The starting design is a nanobody of 121 residues, set against a DUF4325 domain-containing protein from an unclassified Methanimicrococcus. Every structure and every verdict on binding described here comes from computational prediction, not from measurement. Both chains are numbered sequentially from the first residue shown, so nanobody positions do not follow an antibody numbering scheme.

Target: MIIQAKNYISTGFGSNDAKTISNLIDDLLRKEESVTIDFSGIDFYCTYFFNRGFTFRLDTMSQEEYDSKIKIIGLNKTGTAAYNLSYDNSVDYFKIPFEMRKARNEEIAELVEELIN
Starting nanobody: EVQLVESGGGLVQPGGSLRLSCAASGSISGAIDMAWYRQAPGKGRELVAGINLFGGTLYADSVKGRFTISRDNAKNTLYLQMNSLRPEDTAVYYCAFFVTVPFIGVYKSYWGQGTLVTVSS

In the starting model, all three CDRs of the nanobody touch the target. D33 and A35 in CDR1 lie against the target's F13, a loop residue. In CDR2, N52 and L58 meet the loop residue F44, while F54 reaches helical residues T78, A81 and A82. CDR3 covers the most ground: F98 sits on F13, G14 and Y48, Y107 on T47, Y48 and N51, and I104 and V106 touch I108 and V112 on the target's last helix. This design is the first parent sequence, and each round edits the parent sequence of the moment.

The first round makes one edit, F54I, in CDR2. F54 packs its ring against the target's T78, A81 and A82. The edited design scores far below the parent sequence, which stays in place. I54 keeps only a loose contact with T78, and Y107 also loses its packing on T47. Isoleucine is smaller than phenylalanine and has no ring, so it probably fills this patch poorly.

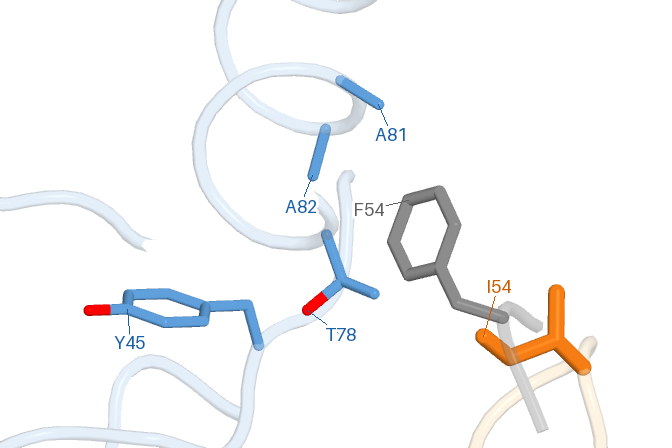
Close-up of F54I, with the old side chain in gray, the new one in orange and the target's Y45, T78, A81 and A82 in blue. Only one of the repeated predictions is pictured each time, with dashes for its possible hydrogen bonds; some don't hold up in repeat predictions, and the text doesn't count them.

The next round tests V99T in CDR3, where V99 only grazes the target's Y48. The score is essentially level with the parent sequence, and the edit is not carried forward. T99 grazes Y48 just as V99 did, and a few contacts come and go elsewhere. A side chain with so little contact probably has little to lose when its polarity changes.

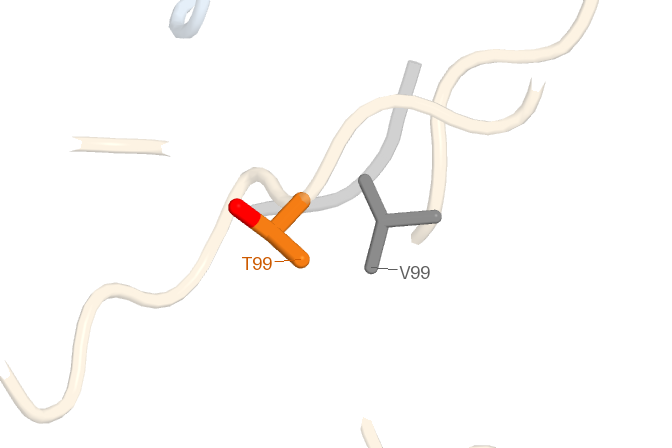
Close-up of V99T, where no target residue is close enough to be drawn.

Four edits then arrive together: S29Q in CDR1, F54L in CDR2, and F98W and F103I in CDR3. S29 touches the target's L115, F54 packs on T78, A81 and A82, F98 covers F13, G14 and Y48, and F103 offers a backbone hydrogen bond to N89. Together they are predicted to impair binding severely, and the parent sequence is kept. The model finds no placement it can trust, so no new contacts can be read and no single edit can be blamed. The loss of the ring at position 54 may contribute, as it did with isoleucine.

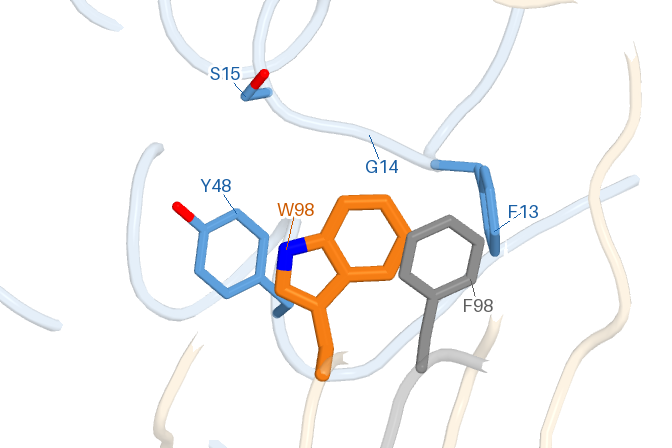
Close-up of F98W, with the target's F13, G14, S15 and Y48 drawn.

A35V comes next, a single edit in CDR1 at a small residue that rests on the target's F13. The modelled interaction gets much weaker, and A35 stays. Again the model gives no reliable placement, so the new contacts are unknown. Valine is bulkier than alanine, and crowding is a reasonable suspicion.

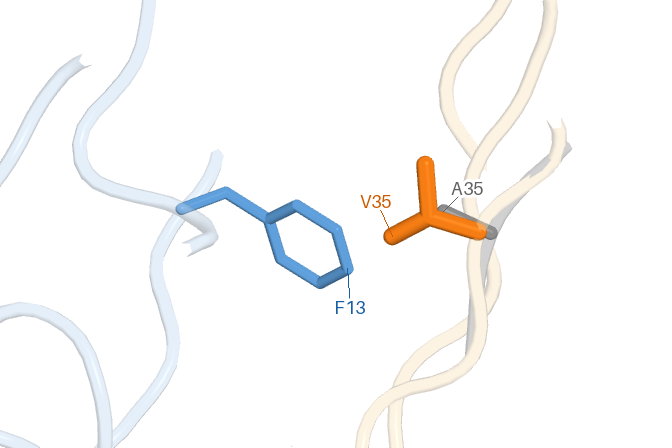
Close-up of A35V, the variant laid onto the earlier design's pose, with the target's F13 drawn.

Also in CDR1, the following round makes the edit A31I. A31 has no steady contact with the target. This design scores above the parent sequence and replaces it. I31 comes only loosely near the target's L85, while E1 and S27 lose backbone hydrogen bonds to N117 and S29 lets go of L115. The larger greasy side chain may favor the neighborhood of L85, but the listed contacts do not really account for the gain.

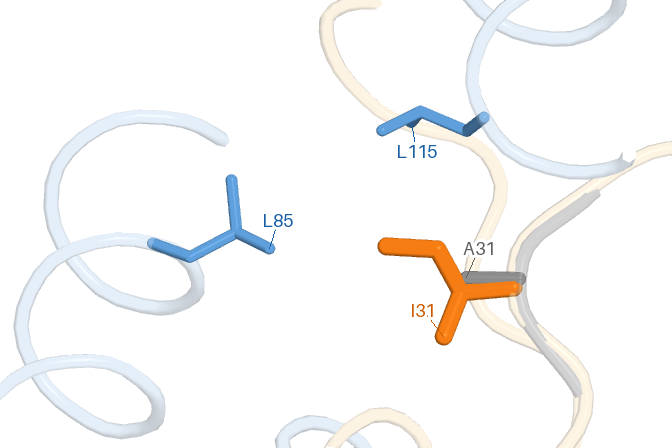
Close-up of A31I, the old binder laid onto the new pose, with the target's L85 and L115 drawn.

With I31 in place, a round combines three CDR3 edits: F98Y, Y107T and S109E. F98 packs on the target's F13, G14, S15 and Y48; Y107 packs on T47, Y48 and N51 and hydrogen-bonds to N89; S109 touches Y48. The set is predicted to impair binding, and the parent sequence holds. The nanobody shifts in its modelled pose. Y98 keeps all of F98's contacts and E109 gains a hydrogen bond to S15, but T107 loses T47 and N89. The smaller threonine may cost some contact, though the three edits cannot be separated.

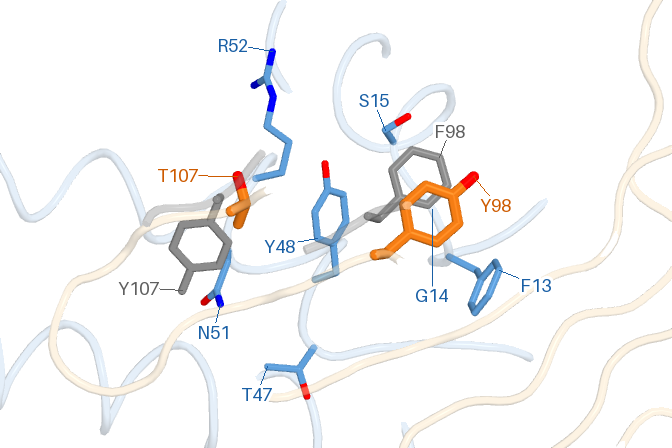
Close-up of F98Y and Y107T, with the target's F13, G14, S15, T47, Y48, N51 and R52 drawn.

L58K in CDR2 now joins I104T and S109E in CDR3. L58 packs on the target's F44, I104 on I108, and S109 on Y48. The modelled interaction gets stronger, and all three edits enter the parent sequence. K58 forms a salt bridge with D43 while still lying on F44, T104 makes a backbone hydrogen bond to Y93, and E109 hydrogen-bonds to S15 and Y48. Lysine's positive charge suits the acidic D43, a likely part of the gain, though the edits were only tested together.

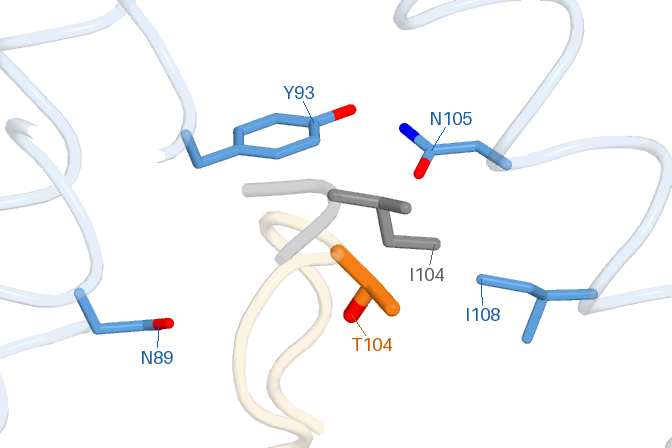
Close-up of I104T, with the target's N89, Y93, N105 and I108 drawn.

Another set of three follows: G50M in CDR2, with K108I and E109N in CDR3. G50 grazes the target's F13 and F44, K108 grazes Y48, and E109 hydrogen-bonds to S15 and Y48. The result scores far below the parent sequence and is dropped. M50 actually gains packing on T11, F13 and F44, and I108 still only grazes Y48. N109 keeps S15 but loses Y48, perhaps because asparagine is shorter, and F54 loses T78. These changes seem too modest to explain so large a drop.

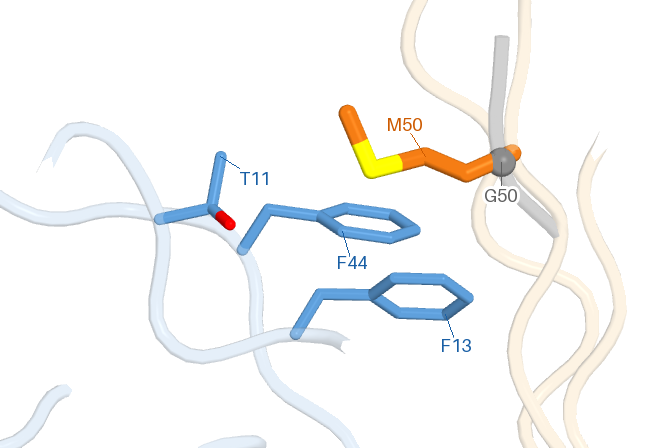
Close-up of G50M, with the target's T11, F13 and F44 drawn.

The next combination is I31L, F98V, T104N and Y107F. I31 lies loosely near the target's L85; F98 packs on F13, G14, S15 and Y48; T104 has its backbone hydrogen bond to Y93; Y107 packs on Y48, N51, R52 and F56. Binding is predicted to suffer badly, and none of the four is kept. V98 holds only Y48, N104 has just loose contacts, F107 loses R52 and F56, and L31 is no closer to L85 than before. Valine, small and without a ring, probably covers the F13 side poorly, but the blame may be shared.

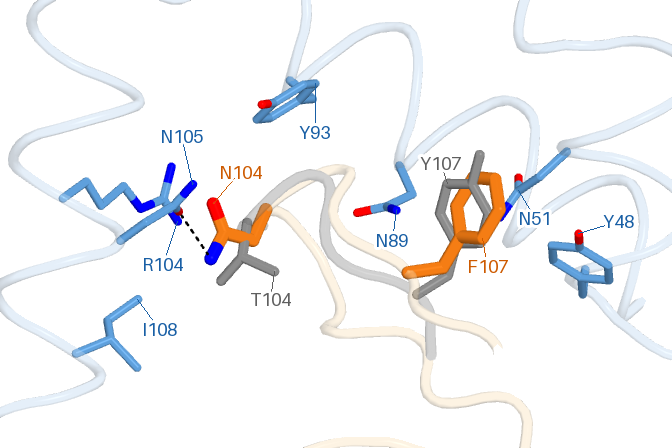
Close-up of Y107F and T104N, with the target's Y48, N51, N89, Y93, R104, N105 and I108 drawn.

F103G removes a whole side chain from CDR3. F103 contacts the target through backbone hydrogen bonds to N89 and R104. The score barely moves, and the parent sequence remains as it was. G103 makes the same two backbone hydrogen bonds, which likely explains why losing the ring costs so little here.

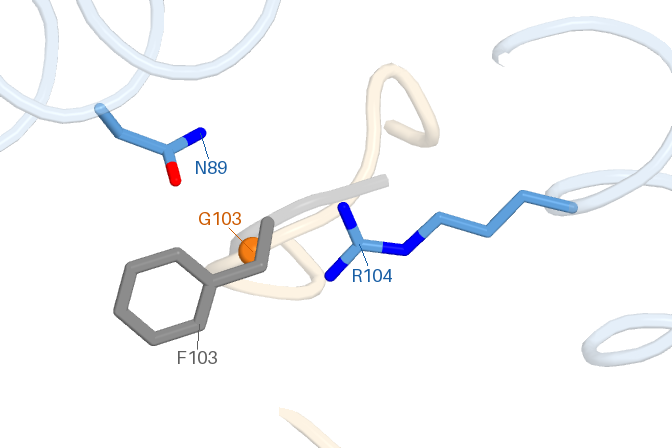
Close-up of F103G, with the target's N89 and R104 drawn.

K108E reverses a charge in CDR3, at a residue that only grazes the target's Y48. The design comes out about even with the parent sequence, which is retained. E108 grazes Y48 in the same way, and I31 now settles against L85. With so little contact at position 108, the charge probably matters little.

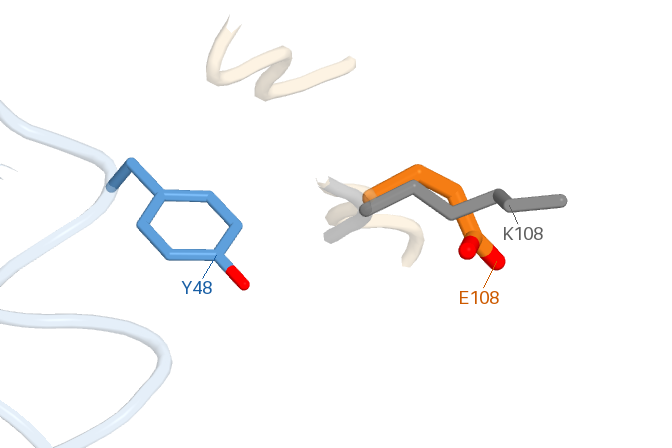
Close-up of K108E, the old binder laid onto the new pose, with the target's Y48 drawn.

A four-part round then edits D33S in CDR1, F54G in CDR2, and F98W and F103L in CDR3. D33 packs on the target's F13 and C46, F54 on T78, A81 and A82, and F98 on F13, G14, S15 and Y48, while F103 supplies its backbone hydrogen bonds to N89 and R104. The modelled interaction becomes far weaker, and the set is discarded. No placement is reliable enough to show new contacts. Glycine leaves nothing to fill the patch under F54, a plausible part of the loss, but the edits cannot be told apart.

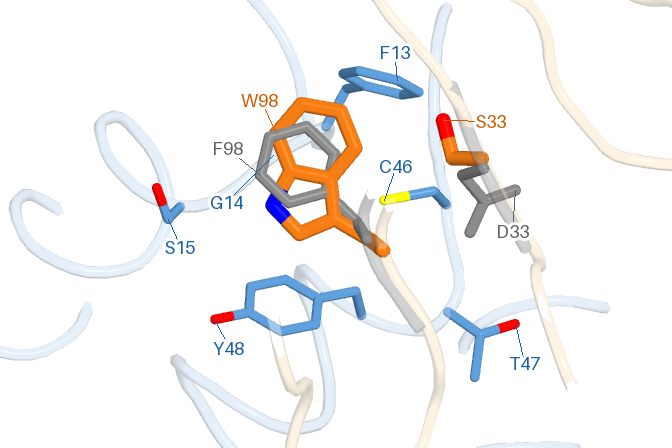
Close-up of F98W and D33S, the variant laid onto the earlier design's pose, with the target's F13, G14, S15, C46, T47 and Y48 drawn.

Y107S is tried alone in CDR3, where Y107 packs on the target's Y48, N51, R52 and F56. It scores roughly on a par with the parent sequence and is not adopted. S107 keeps Y48 and R52, gives up F56, and gains a hydrogen bond to N51. That polar contact may offset the lost ring.

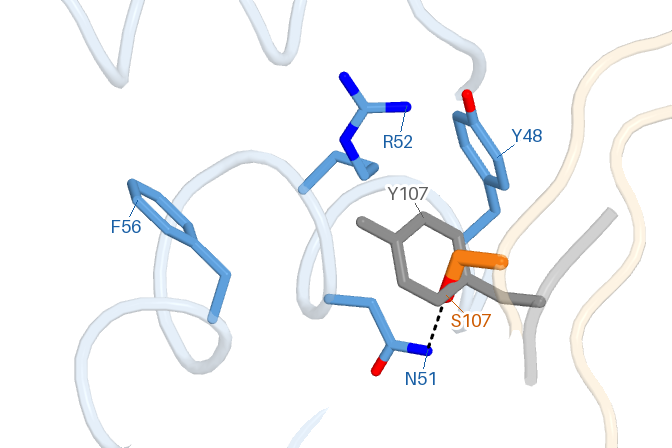
Close-up of Y107S, with the target's Y48, N51, R52 and F56 drawn.

The following round joins A35D in CDR1 to P102Y, T104I and G105L in CDR3. A35 rests on the target's F13, P102 grazes N89, T104 has its backbone hydrogen bond to Y93, and G105 grazes Y93. This design falls far below the parent sequence, which stays. The model cannot place it dependably, so its contacts are unknown. A charged aspartate facing F13 is one plausible problem among four edits.

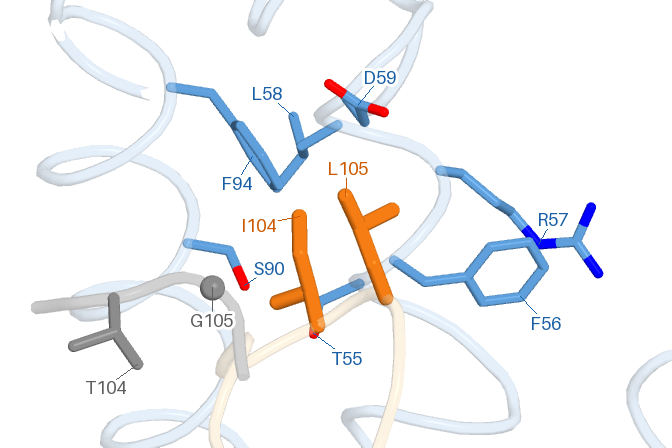
Close-up of T104I and G105L, the variant laid onto the earlier design's pose, with the target's T55, F56, R57, L58, D59, S90 and F94 drawn.

G56D in CDR2 is then combined with F98Y, G105D and K108E in CDR3. G56 grazes the target's F44, F98 packs on F13, G14, S15 and Y48, G105 grazes Y93, and K108 grazes Y48. The combination is predicted to improve binding, and all four edits join the parent sequence. D56 packs on F44 and hydrogen-bonds to T78; D105 hydrogen-bonds to Y93 and N105 and packs on Y93 and F94. Y98 keeps F98's contacts, and E108 still only grazes Y48. The two aspartates add polar groups where glycine had no side chain, probably a good match for these polar partners, though neither is tested alone.

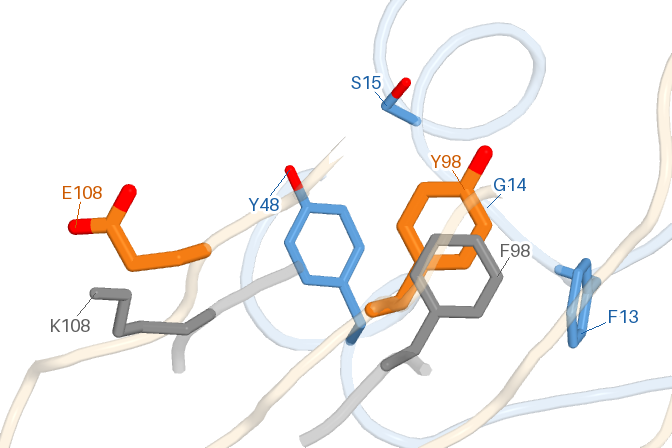
Close-up of F98Y and K108E, with the target's F13, G14, S15 and Y48 drawn.

I51V trims a CDR2 side chain that grazes the target's F13 and F44. The prediction hardly changes, and I51 remains. V51 grazes the same two residues, as might be expected from so small a change in size.

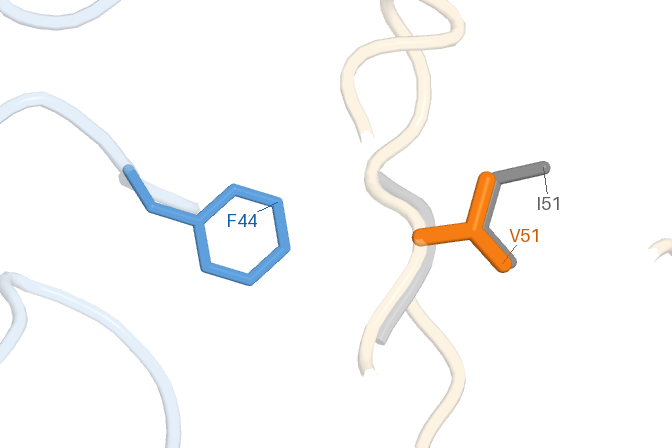
Close-up of I51V, with the target's F44 drawn.

Y98I replaces the tyrosine in CDR3 that packs on the target's F13, G14, S15 and Y48. The edited design scores below the parent sequence, so Y98 is kept. I98 holds F13 and Y48 but loses G14 and S15, and T100 loses T47, despite new packing by S29, P102 and V106. Isoleucine lacks the flat aromatic ring, which probably covers this patch better.

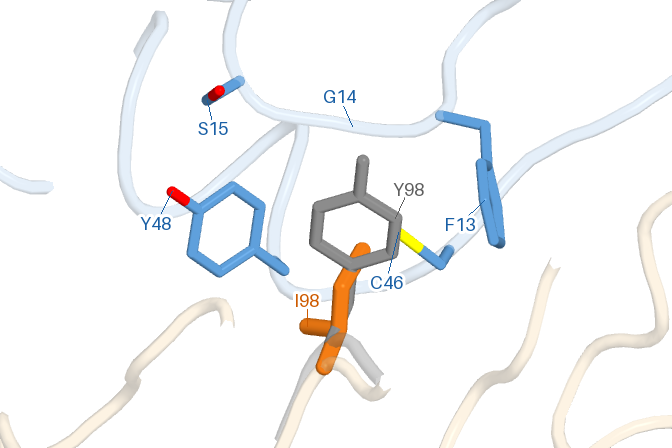
Close-up of Y98I, with the target's F13, G14, S15, C46 and Y48 drawn.

The best design overall is therefore the parent sequence carrying A31I, G56D, L58K, F98Y, I104T, G105D, K108E and S109E. It is predicted to bind far better than the starting design, with a confidently modelled interface.

Best nanobody: EVQLVESGGGLVQPGGSLRLSCAASGSISGIIDMAWYRQAPGKGRELVAGINLFGDTKYADSVKGRFTISRDNAKNTLYLQMNSLRPEDTAVYYCAFYVTVPFTDVYEEYWGQGTLVTVSS

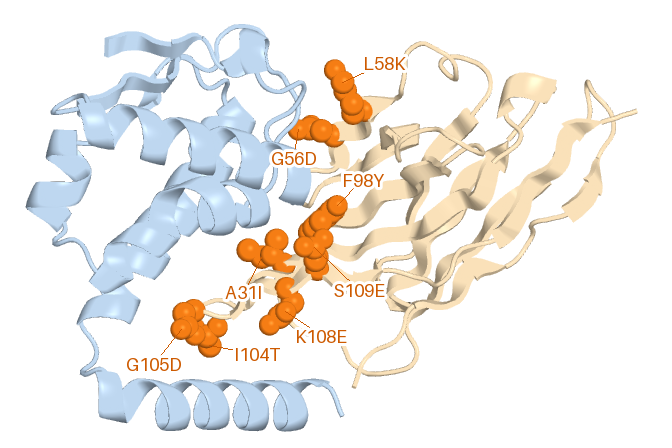
The whole final complex, with the target in pale blue, the binder in pale orange, and the side chains that differ from the start shown as orange spheres.

For this target, the predictions favor a binder that keeps an aromatic anchor at each end of the interface. At position 54, phenylalanine fills the patch formed by the target's T78, A81 and A82; isoleucine alone is heavily penalized, and leucine and glycine appear only in sets that fail. At position 98, phenylalanine or tyrosine suits F13, G14, S15 and Y48. Isoleucine does worse there, valine sits in a losing set, and tryptophan remains unresolved because it always came with a change at F54.

Position 35 should stay small: valine alone is strongly disfavored, and aspartate fails in company. Around these anchors, polar and charged side chains appear to help where the target offers partners: lysine at 58 for D43, aspartate at 56 for T78, aspartate at 105 for Y93 and N105, and glutamate at 109 for S15. Each of these gained only as part of a set, and glutamate at 109 also appears in a losing one, so their separate worth is uncertain. The same caution applies to threonine at 104. Isoleucine at 31 does help on its own, for reasons the contacts leave unclear.

Other positions are forgiving. Position 103 works mainly through its backbone and tolerates glycine, 107 accepts serine, and 51, 99 and 108 take the single edits tried with little change. What to avoid, on these predictions, is shrinking the ring at 54, losing the ring at 98, or adding bulk at 35.